# A nanobody against the strands of a fibronectin type III domain

A phenylalanine offered its ring to the binder from a site otherwise rich in aspartates and small polar residues. The site, a set of strands and adjoining loops, belonged to the target, a fibronectin type III domain-containing protein from Bacteroidota. All structures and outcomes described here were predicted by computation, and none was checked by experiment.

Target sequence: MNVPGNNLGLSEVRVFGKGYGEKPSQVKGFDVNRQTDRRDVGFSWKPVKGAQGYNIRWGIAPDKLYQSWLLYEVDDHFMRNLDRDTKYYFTIEAFNENGISEKSEIVEVR

Starting nanobody: DVQLVESGGGVVQPGGSLRLSCVASGYTSSIFSMGWYRQAPGKEREKVAHIWSSGGANYADSAKGRFTISRDESKNTVYLQMNSLRPEDTAAYYCRAGTTDYNRRYWGQGTLVTVSS

In silico complex, binder last:
């Protein structure tokens, strides 16, 4: 929202609005890898132009991705303390001030 | 802490090949992944190739079929074999390591690759 002509006094600059249709594109190349210690998982993806951050969504079934891990300005991540014998499902979204991308294809990790 | 030192950059003609090396030292057992990035003048840095400690590799579309990331037997050295080089591959190439300790990320100083006719 733009509010012109009313900036006398101490407040001289305001940050306005977000652009239409400028949300990040879908993340590609999302790779999820159990490490030698199977409780540990590495993530890698192709960075998305214009992304402020990423949200890794995950859970124990492809239709139950209830967990969320927010990341800012990175293209990889290391996650610890998962159950070594449980299958997990992961997806990733990119976000900025204009919105959230479509989620990536879901990756099953045994 | 991990230190990374790149080498192997230089000047080549289009269609040529170069092999970059990145030697890791320090607490290298904490490394879970390594990768190569590049940045051309006036452009954003881009991820080129990635390799897991366990051996799997991924590539940017611009690199597929021409570049190969690999590791030596000690797993302390990571290579980028670059074939069929083009002028648009001209950039500073940086090695990066991700570690298990607090998701710390380490970068090398870079090595310059120039592809010119």
């Amino acid at each position: 929202m733009n509010v012109p002509g009313n900036n006398l006094g101490l407040s001289e600059v305001r940050v306005f609005g977000k652009g239409y249709g400028e949300k990040p594109s879908q993340v590609k190349g999302f790779d999820v890898n159990r490490q030698t210690d199977r409780r540990d998982v590495g993530f890698s993806w192709k960075p998305v132009k214009g992304a402020q951050g990423y949200n890794i969504r995950w859970g124990i079934a492809p239709d139950k991705l209830y967990q969320s891990w927010l990341l800012y300005e990175v293209d990889d991540h290391f996650m610890r303390n998962l159950d070594r014998d449980t299958k997990y499902y992961f997806t990733i979204e990119a976000f900025n001030e204009n919105g959230i991308s479509e989620k990536s294809e879901i990756v099953e990790v045994r | 802490d991990v230190q990374l030192v790149e080498s192997g950059g230089g000047v080549v003609q289009p269609g040529g090949s170069l092999r970059l090396s990145c030697v890791a030292s320090g607490y290298t057992s904490s490394i879970f992944s390594m990768g190569w990035y590049r940045q051309a003048p006036g452009k954003e840095r881009e991820k080129v190739a990635h390799i897991w400690s366990s051996g799997g590799a991924n590539y940017a579309d611009s690199a597929k079929g021409r570049f190969t990331i690999s590791r030596d037997e000690s797993k302390n050295t990571v290579y980028l074999q670059m074939n069929s080089l083009r002028p648009e591959d001209t950039a500073a190439y940086y090695c990066r390591a991700g570690t298990t300790d607090y998701n710390r990320r380490y970068w090398g100083q870079g090595t310059l690759v120039t592809v010119s006719s």

Residues are numbered sequentially along each chain, without an antibody numbering scheme. The phenylalanine, target F78, lay against binder F32 in CDR1 and binder T100 and N103 in CDR3. The binder's CDR2 loop covered target D31, N33 and G42 to S44, while binder Y37, K47, R96 and R105 gathered around target D75 and D76. Each step made changes to the parent, the best design up to that point, and was judged against it.

## The CDR2 face and the loops around target F78

The first step was N58→K + Y59→R. Binder N58 had hydrogen-bonded to target D31, and its CDR2 neighbour Y59 had only grazed target K46. The design ranked about the same, and the parent was kept. The lysine rested against D31 without the bond, while binder H50 gained bonds to target D31 and S44, possibly in compensation. The arginine found no lasting partner.

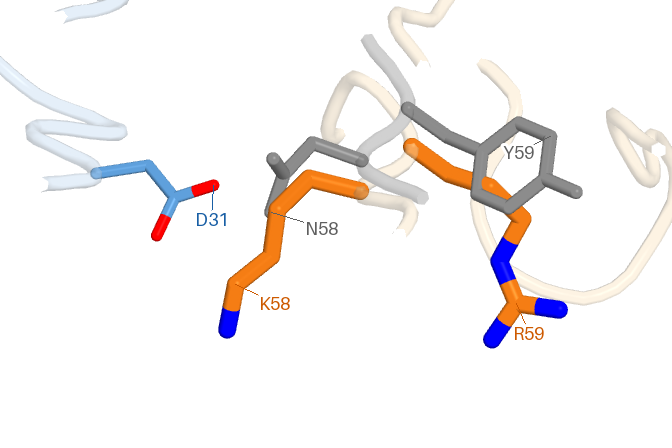
N58→K + Y59→R near target D31, with old side chains in gray, new ones in orange and target residues in blue. Only one of the repeated predictions is pictured each time, with dashes for its possible hydrogen bonds; the text follows the consensus of the predictions, so the two can differ.

In W52→H + R96→K, the CDR2 tryptophan had spanned target D31, N33, G42, F43 and S44, hydrogen-bonding to D31, and the CDR3 arginine had formed salt bridges with target D75 and D76. Predicted affinity decreased. Lysine preserved both bridges, and histidine bonded to target D31 and Q35 but covered less surface. The smaller ring was a plausible cause, although the changes were not separated.

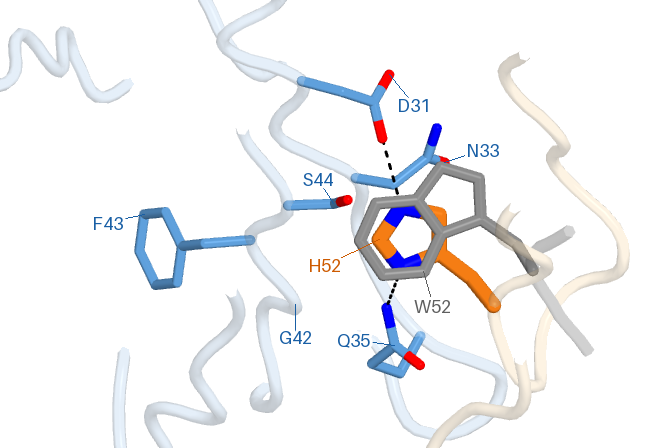
W52→H among target D31, N33, Q35 and G42 to S44.

Next came F32→Y + T100→E, at positions that both touched target F78, with binder F32 also reaching target G42 and H77. Predicted affinity was essentially unchanged, and neither change was retained. The tyrosine added a hydrogen bond to the H77 backbone, and the glutamate paired with target R80. These gains may only have repaid the cost of taking polar groups out of water.

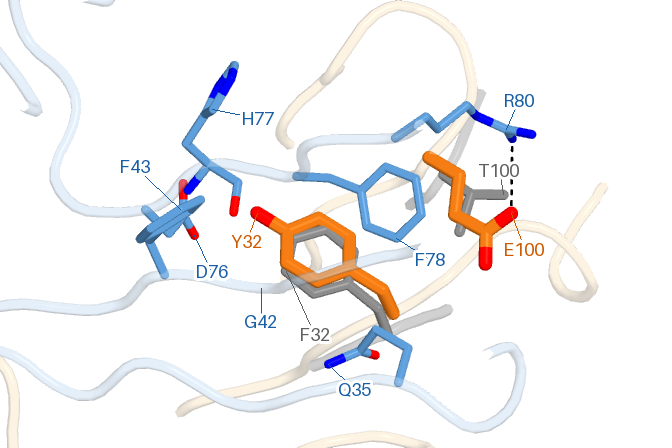
F32→Y + T100→E with target G42, H77, F78 and R80.

R96→H + N103→F replaced the arginine facing target D75 and D76 and an asparagine that lay on target F78 and bonded to its backbone. The modelled interface deteriorated. Histidine, usually uncharged, scarcely reached D76, and phenylalanine touched F78 without the bond. Either polar loss could have been responsible.

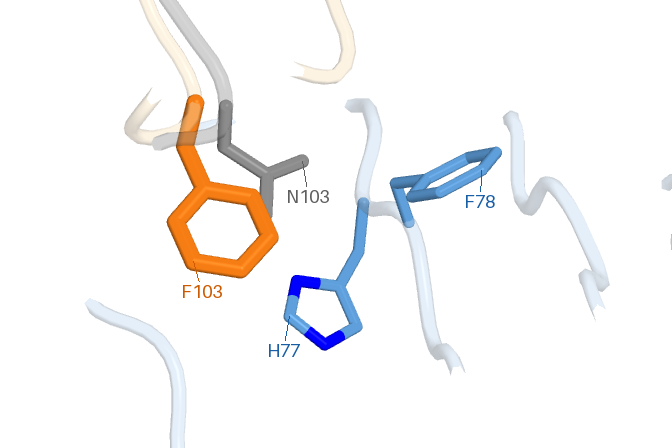
N103→F beside target H77 and F78.

Two binder asparagines, hydrogen-bonded respectively to target D31 and the target F78 backbone, were exchanged in N58→T + N103→Y. This design ranked worse. Both bonds disappeared, the tyrosine settled on target H77, and binder W52 lost its hold on target D31 and N33. New contacts with target D76 suggested that the binder had shifted at the expense of CDR2.

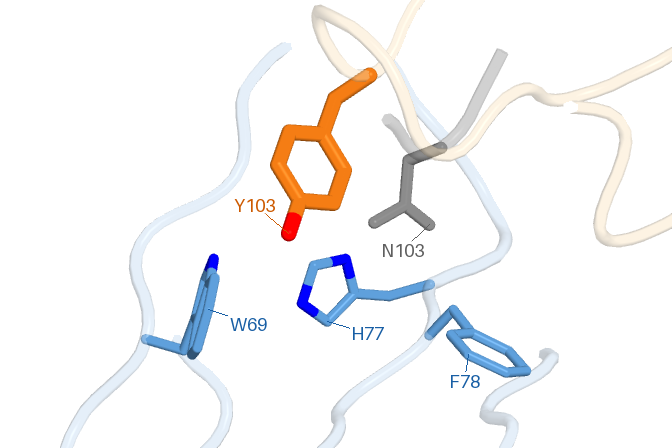
N103→Y with target W69, H77 and F78.

F32→W + N103→M enlarged the ring lying on target G42, H77 and F78 and removed the amide bonded to the F78 backbone. The result was a decrease in predicted affinity. Tryptophan kept the old contacts and added target D76, whereas methionine made no stable contact, which pointed tentatively to the missing asparagine.

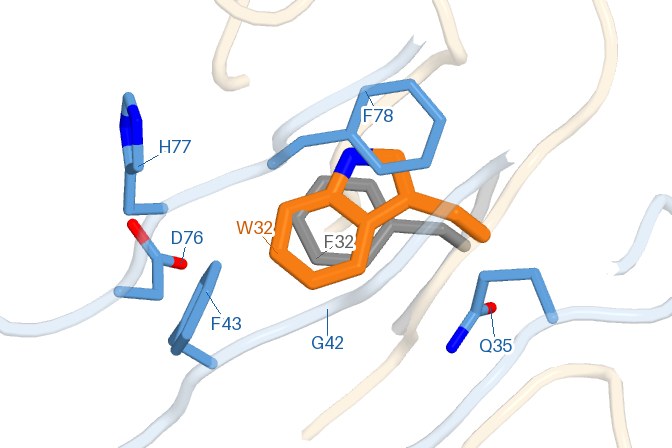
F32→W against target G42 and D76 to F78.

The step H50→S + N103→Y altered a CDR2 histidine resting on target S44, together with the same F78-bonded asparagine. It ranked below the parent. The tyrosine spread over target W69, H77 and F78 without the backbone bond, and the serine lost touch with the target. Binder K47 also lost its bonds to target S44 and W45, so the histidine may have helped to position this framework residue.

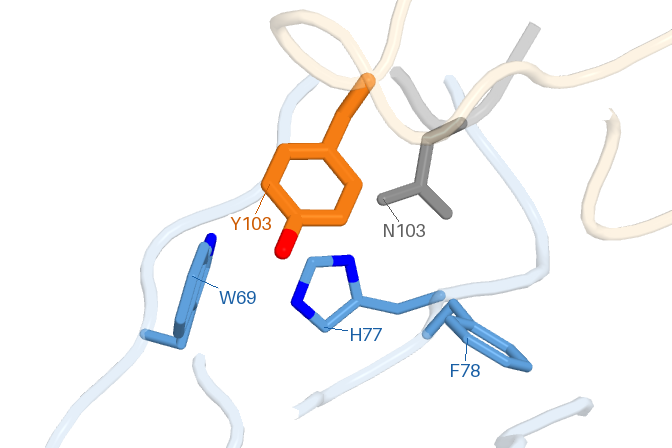
N103→Y near target W69, H77 and F78.

## The strand from target D31 to R34

N58→D + T100→S put an acid in place of the amide bonded to target D31 and trimmed the threonine touching target F78. Predicted affinity decreased sharply. Serine still touched F78, but the new aspartate, despite a bond to target S44, sat close to D31, and binder W52 no longer packed there. Repulsion between the carboxylates was the likeliest explanation.

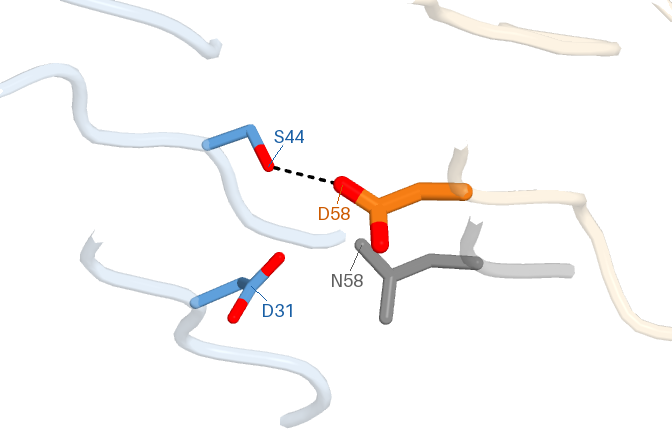
N58→D with target D31 and S44.

Both binder side chains that hydrogen-bonded to target D31 were replaced in W52→H + N58→Y. The design ranked far worse. Histidine kept its D31 bond but packed only against target G42 and F43, while tyrosine left D31 and merely brushed target G29 and K46. Thinner coverage of the strands probably accounted for the decline.

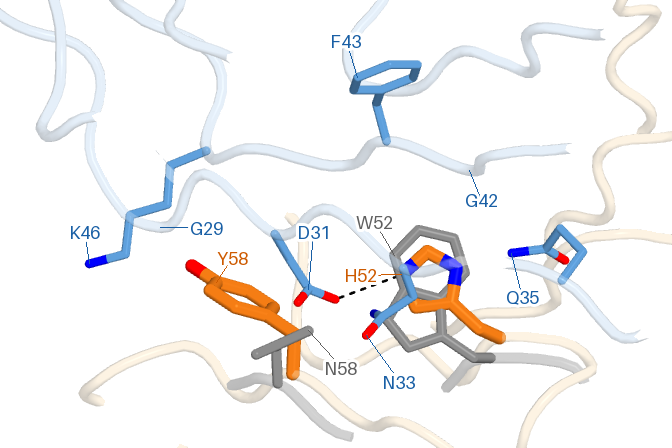
W52→H + N58→Y with target G29, D31, G42, F43 and K46.

W52→S + N103→L exchanged the tryptophan spanning the target strands and the asparagine bonded to the backbone of target F78. The modelled interface deteriorated greatly. Serine hardly reached target N33 and Q35, binder S54 lost its bond to N33, and leucine offered F78 packing alone. So small a residue presumably could not fill the space left by the indole ring.

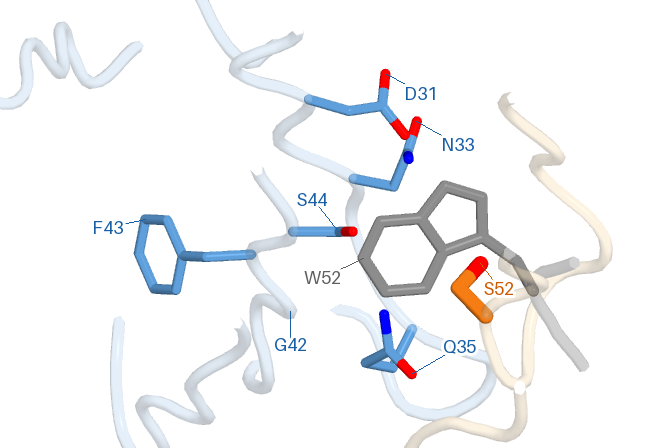
W52→S over target D31, N33, Q35 and G42 to S44.

In F32→Q + S54→T, the old ring had touched target G42, H77 and F78, and the CDR2 serine had hydrogen-bonded to target N33. Predicted affinity increased, and this design became the parent. Glutamine retained only F78, and threonine leaned on target Q35. Binder W52 now reached F78 as well, and binder T100 reached target D40 and R80. This redistributed packing may have outweighed the losses, but neither change could be credited alone.

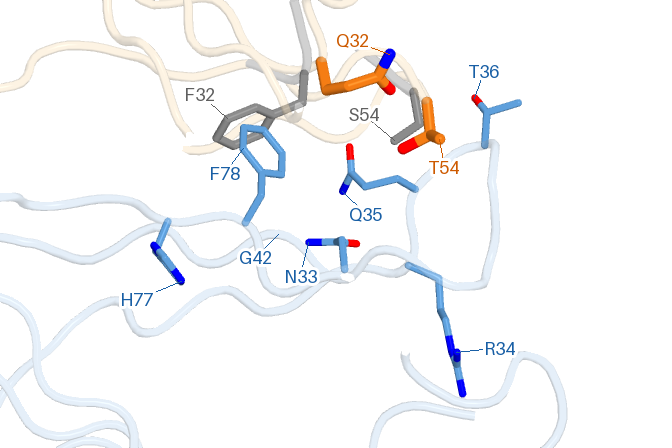
F32→Q + S54→T with target N33, Q35, G42, H77 and F78.

W52→T + T99→L followed. The tryptophan's footprint by then included target Q35 and F78, whereas binder T99 in CDR3 only skimmed F78. The variant ranked far worse than its parent. It could not be placed reliably on the target, so no contacts were available to explain the result, though loss of the broad indole surface was a reasonable suspicion.

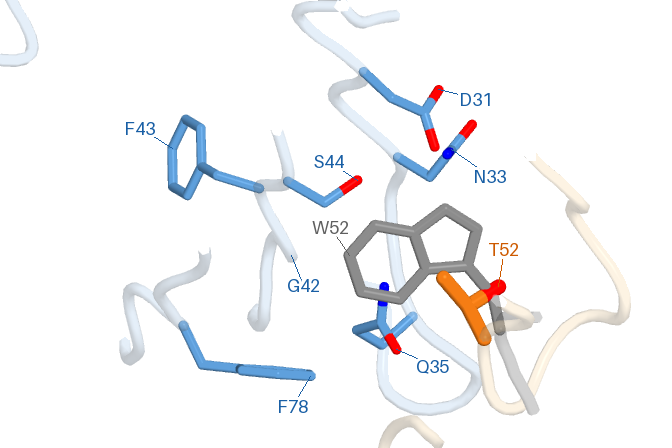
W52→T with target D31, N33, G42 to S44 and F78.

## Target D75 to F78 and the neighbouring strands

Q32→Y + S33→I changed adjacent CDR1 residues, of which the glutamine lay against target F78 and the serine barely met it. The modelled interface improved greatly, and both changes were carried forward. Tyrosine covered target G42, H77 and F78 and hydrogen-bonded to the backbones of the latter two, while isoleucine only grazed target S44 and D76. Binder H50 gained bonds to target D31 and S44 as binder N58 lost its own to D31.

A ring that both packed and bonded probably suited this patch, where the glycine's lack of a side chain left room. However, tyrosine had brought no net gain over phenylalanine when paired with T100→E, so binder I33 or T54 may also have mattered.

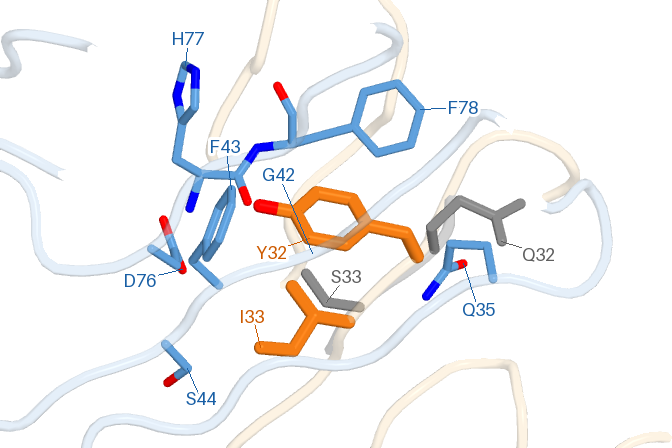
Q32→Y + S33→I with target G42, S44 and D76 to F78.

Before T54→Y + R96→F, the threonine bonded to target N33 and touched target Q35, and the arginine bridged target D75 and D76. A large decrease in predicted affinity followed. Tyrosine preserved the threonine's contacts, but phenylalanine made almost none, and binder Y32 lost its bond to target F78. Removing a positive charge from the acidic pair was the more likely cause.

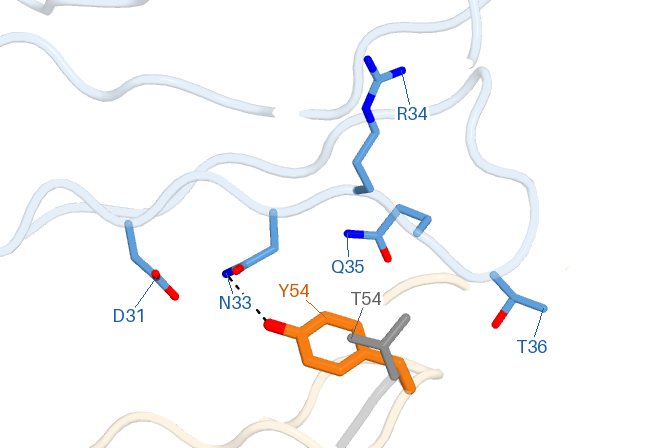
T54→Y beside target D31 and N33 to T36.

Y32→W + R96→Y replaced the tyrosine bonded to the backbone of target H77 and F78, along with the arginine paired with target D75 and D76. The design ranked worse. Tryptophan packed broadly but made neither backbone bond, and the new tyrosine scarcely touched D76. Additional aromatic surface apparently did not make up for the hydrogen bonds and salt bridges.

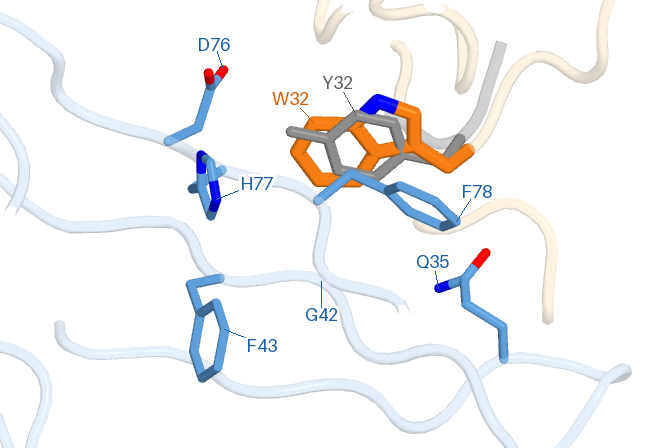
Y32→W against target G42 and D76 to F78.

In CDR3, T100→I + N103→L altered two residues lying on target F78, of which the asparagine also touched target H77 and bonded to the F78 backbone. Here the modelled interface deteriorated. Both replacements still met F78, and the isoleucine's backbone bonded to target R80, but neither binder L103 nor Y32 bonded to F78. This suggested that the strand needed polar partners as well as hydrophobic cover.

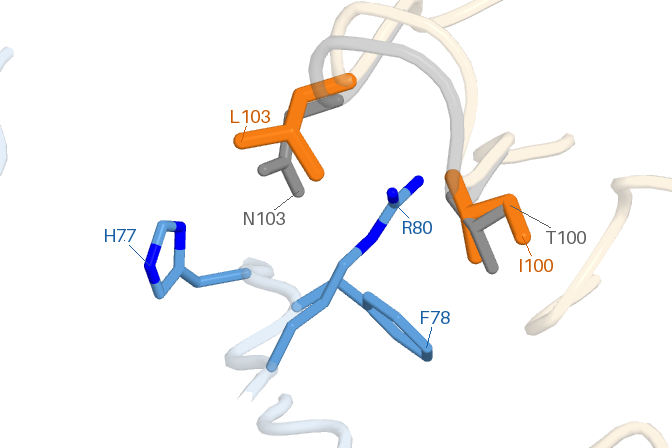
T100→I + N103→L around target H77, F78 and R80.

Y32→L + H50→S exchanged the tyrosine on target G42, H77 and F78 and the histidine now bonded to target D31 and S44. Predicted affinity decreased steeply. Leucine held only F78, serine barely reached S44, and binder K47 lost its links to target S44 and D75. Binder N58 regained its D31 bond and binder D61 paired with target K46, but these seemed poor substitutes for the two polar rings.

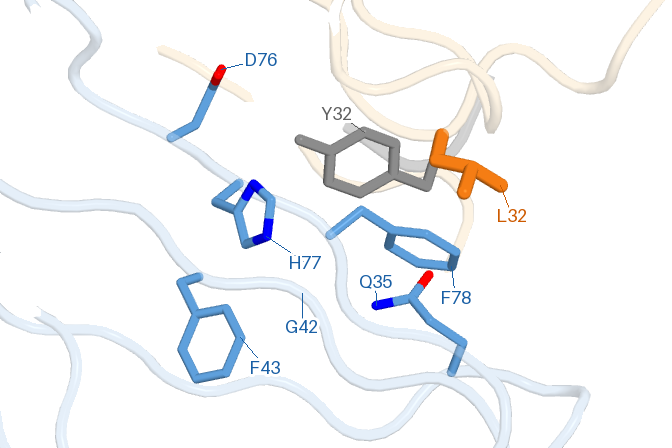
Y32→L near target G42, H77 and F78.

The CDR2 pair changed in W52→L + T54→N had hydrogen-bonded to target D31 and N33 respectively, with the tryptophan also covering target G42 to S44. This variant ranked far below the parent. No dependable binding arrangement emerged, leaving the cause unresolved, although the outcome agreed with every other removal of the tryptophan.

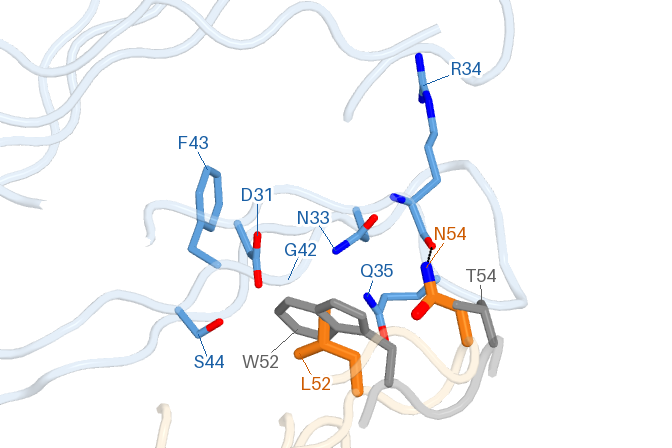
W52→L + T54→N with target D31, N33, Q35 and G42 to S44.

N58→Y + T100→F introduced rings where asparagine had rested on target D31 and threonine on target F78. The modelled interface deteriorated severely. Tyrosine moved to target G29, and phenylalanine covered target D40, F78 and R80. Meanwhile binder Y32 lost its F78 bond, and binder K47 its bond and salt bridge to target D75. Bulk at the margins may have displaced these central contacts.

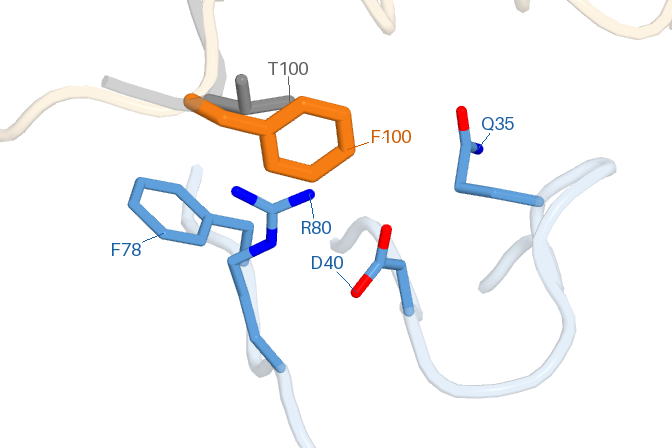
T100→F among target Q35, D40, F78 and R80.

## The interface as a whole

The best design arose from the Q32→Y + S33→I step. It differed from the starting nanobody by F32→Y + S33→I + S54→T, ranked far better than it, and had a confidently predicted interface.

Final sequence: DVQLVESGGGVVQPGGSLRLSCVASGYTSSIYIMGWYRQAPGKEREKVAHIWSTGGANYADSAKGRFTISRDESKNTVYLQMNSLRPEDTAAYYCRAGTTDYNRRYWGQGTLVTVSS

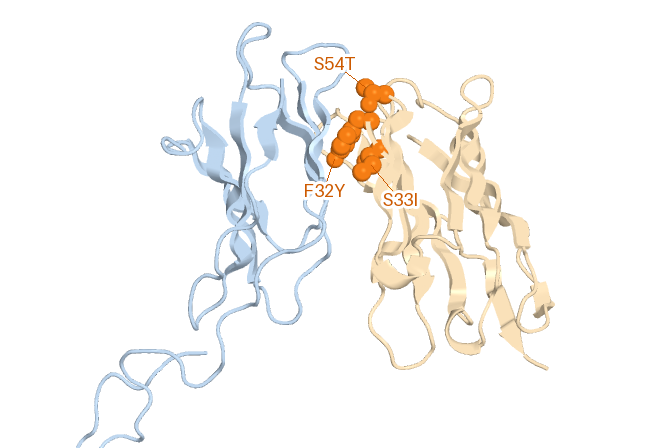
The whole final complex, with the target in pale blue, the binder in pale orange and side chains differing from the start as orange spheres.

The predictions favored a binder whose side chains combined packing with hydrogen bonding. In CDR2, this meant tryptophan at 52 across target D31, N33 and G42 to S44, histidine at 50 bonding to D31 and S44, and threonine at 54 beside target N33 and Q35. Along target H77 and F78, they favored binder Y32 and N103 as partners for the backbone, with I33 accompanying the tyrosine and a compact threonine at 100. Target D75 and D76 were best matched by the positive charges of binder K47, R96 and R105 and the hydroxyl of binder Y37, although of these only R96 was varied.

The predictions disfavored designs that shrank binder W52 or H50, replaced R96, put an acid or a large ring at 58, or traded N103 for a hydrophobic or aromatic residue. Because changes came in pairs, these preferences remained inferences. Taken together, they favored preserving the tryptophan's coverage, the backbone hydrogen bonds and the salt bridges over adding hydrophobic bulk around target F78.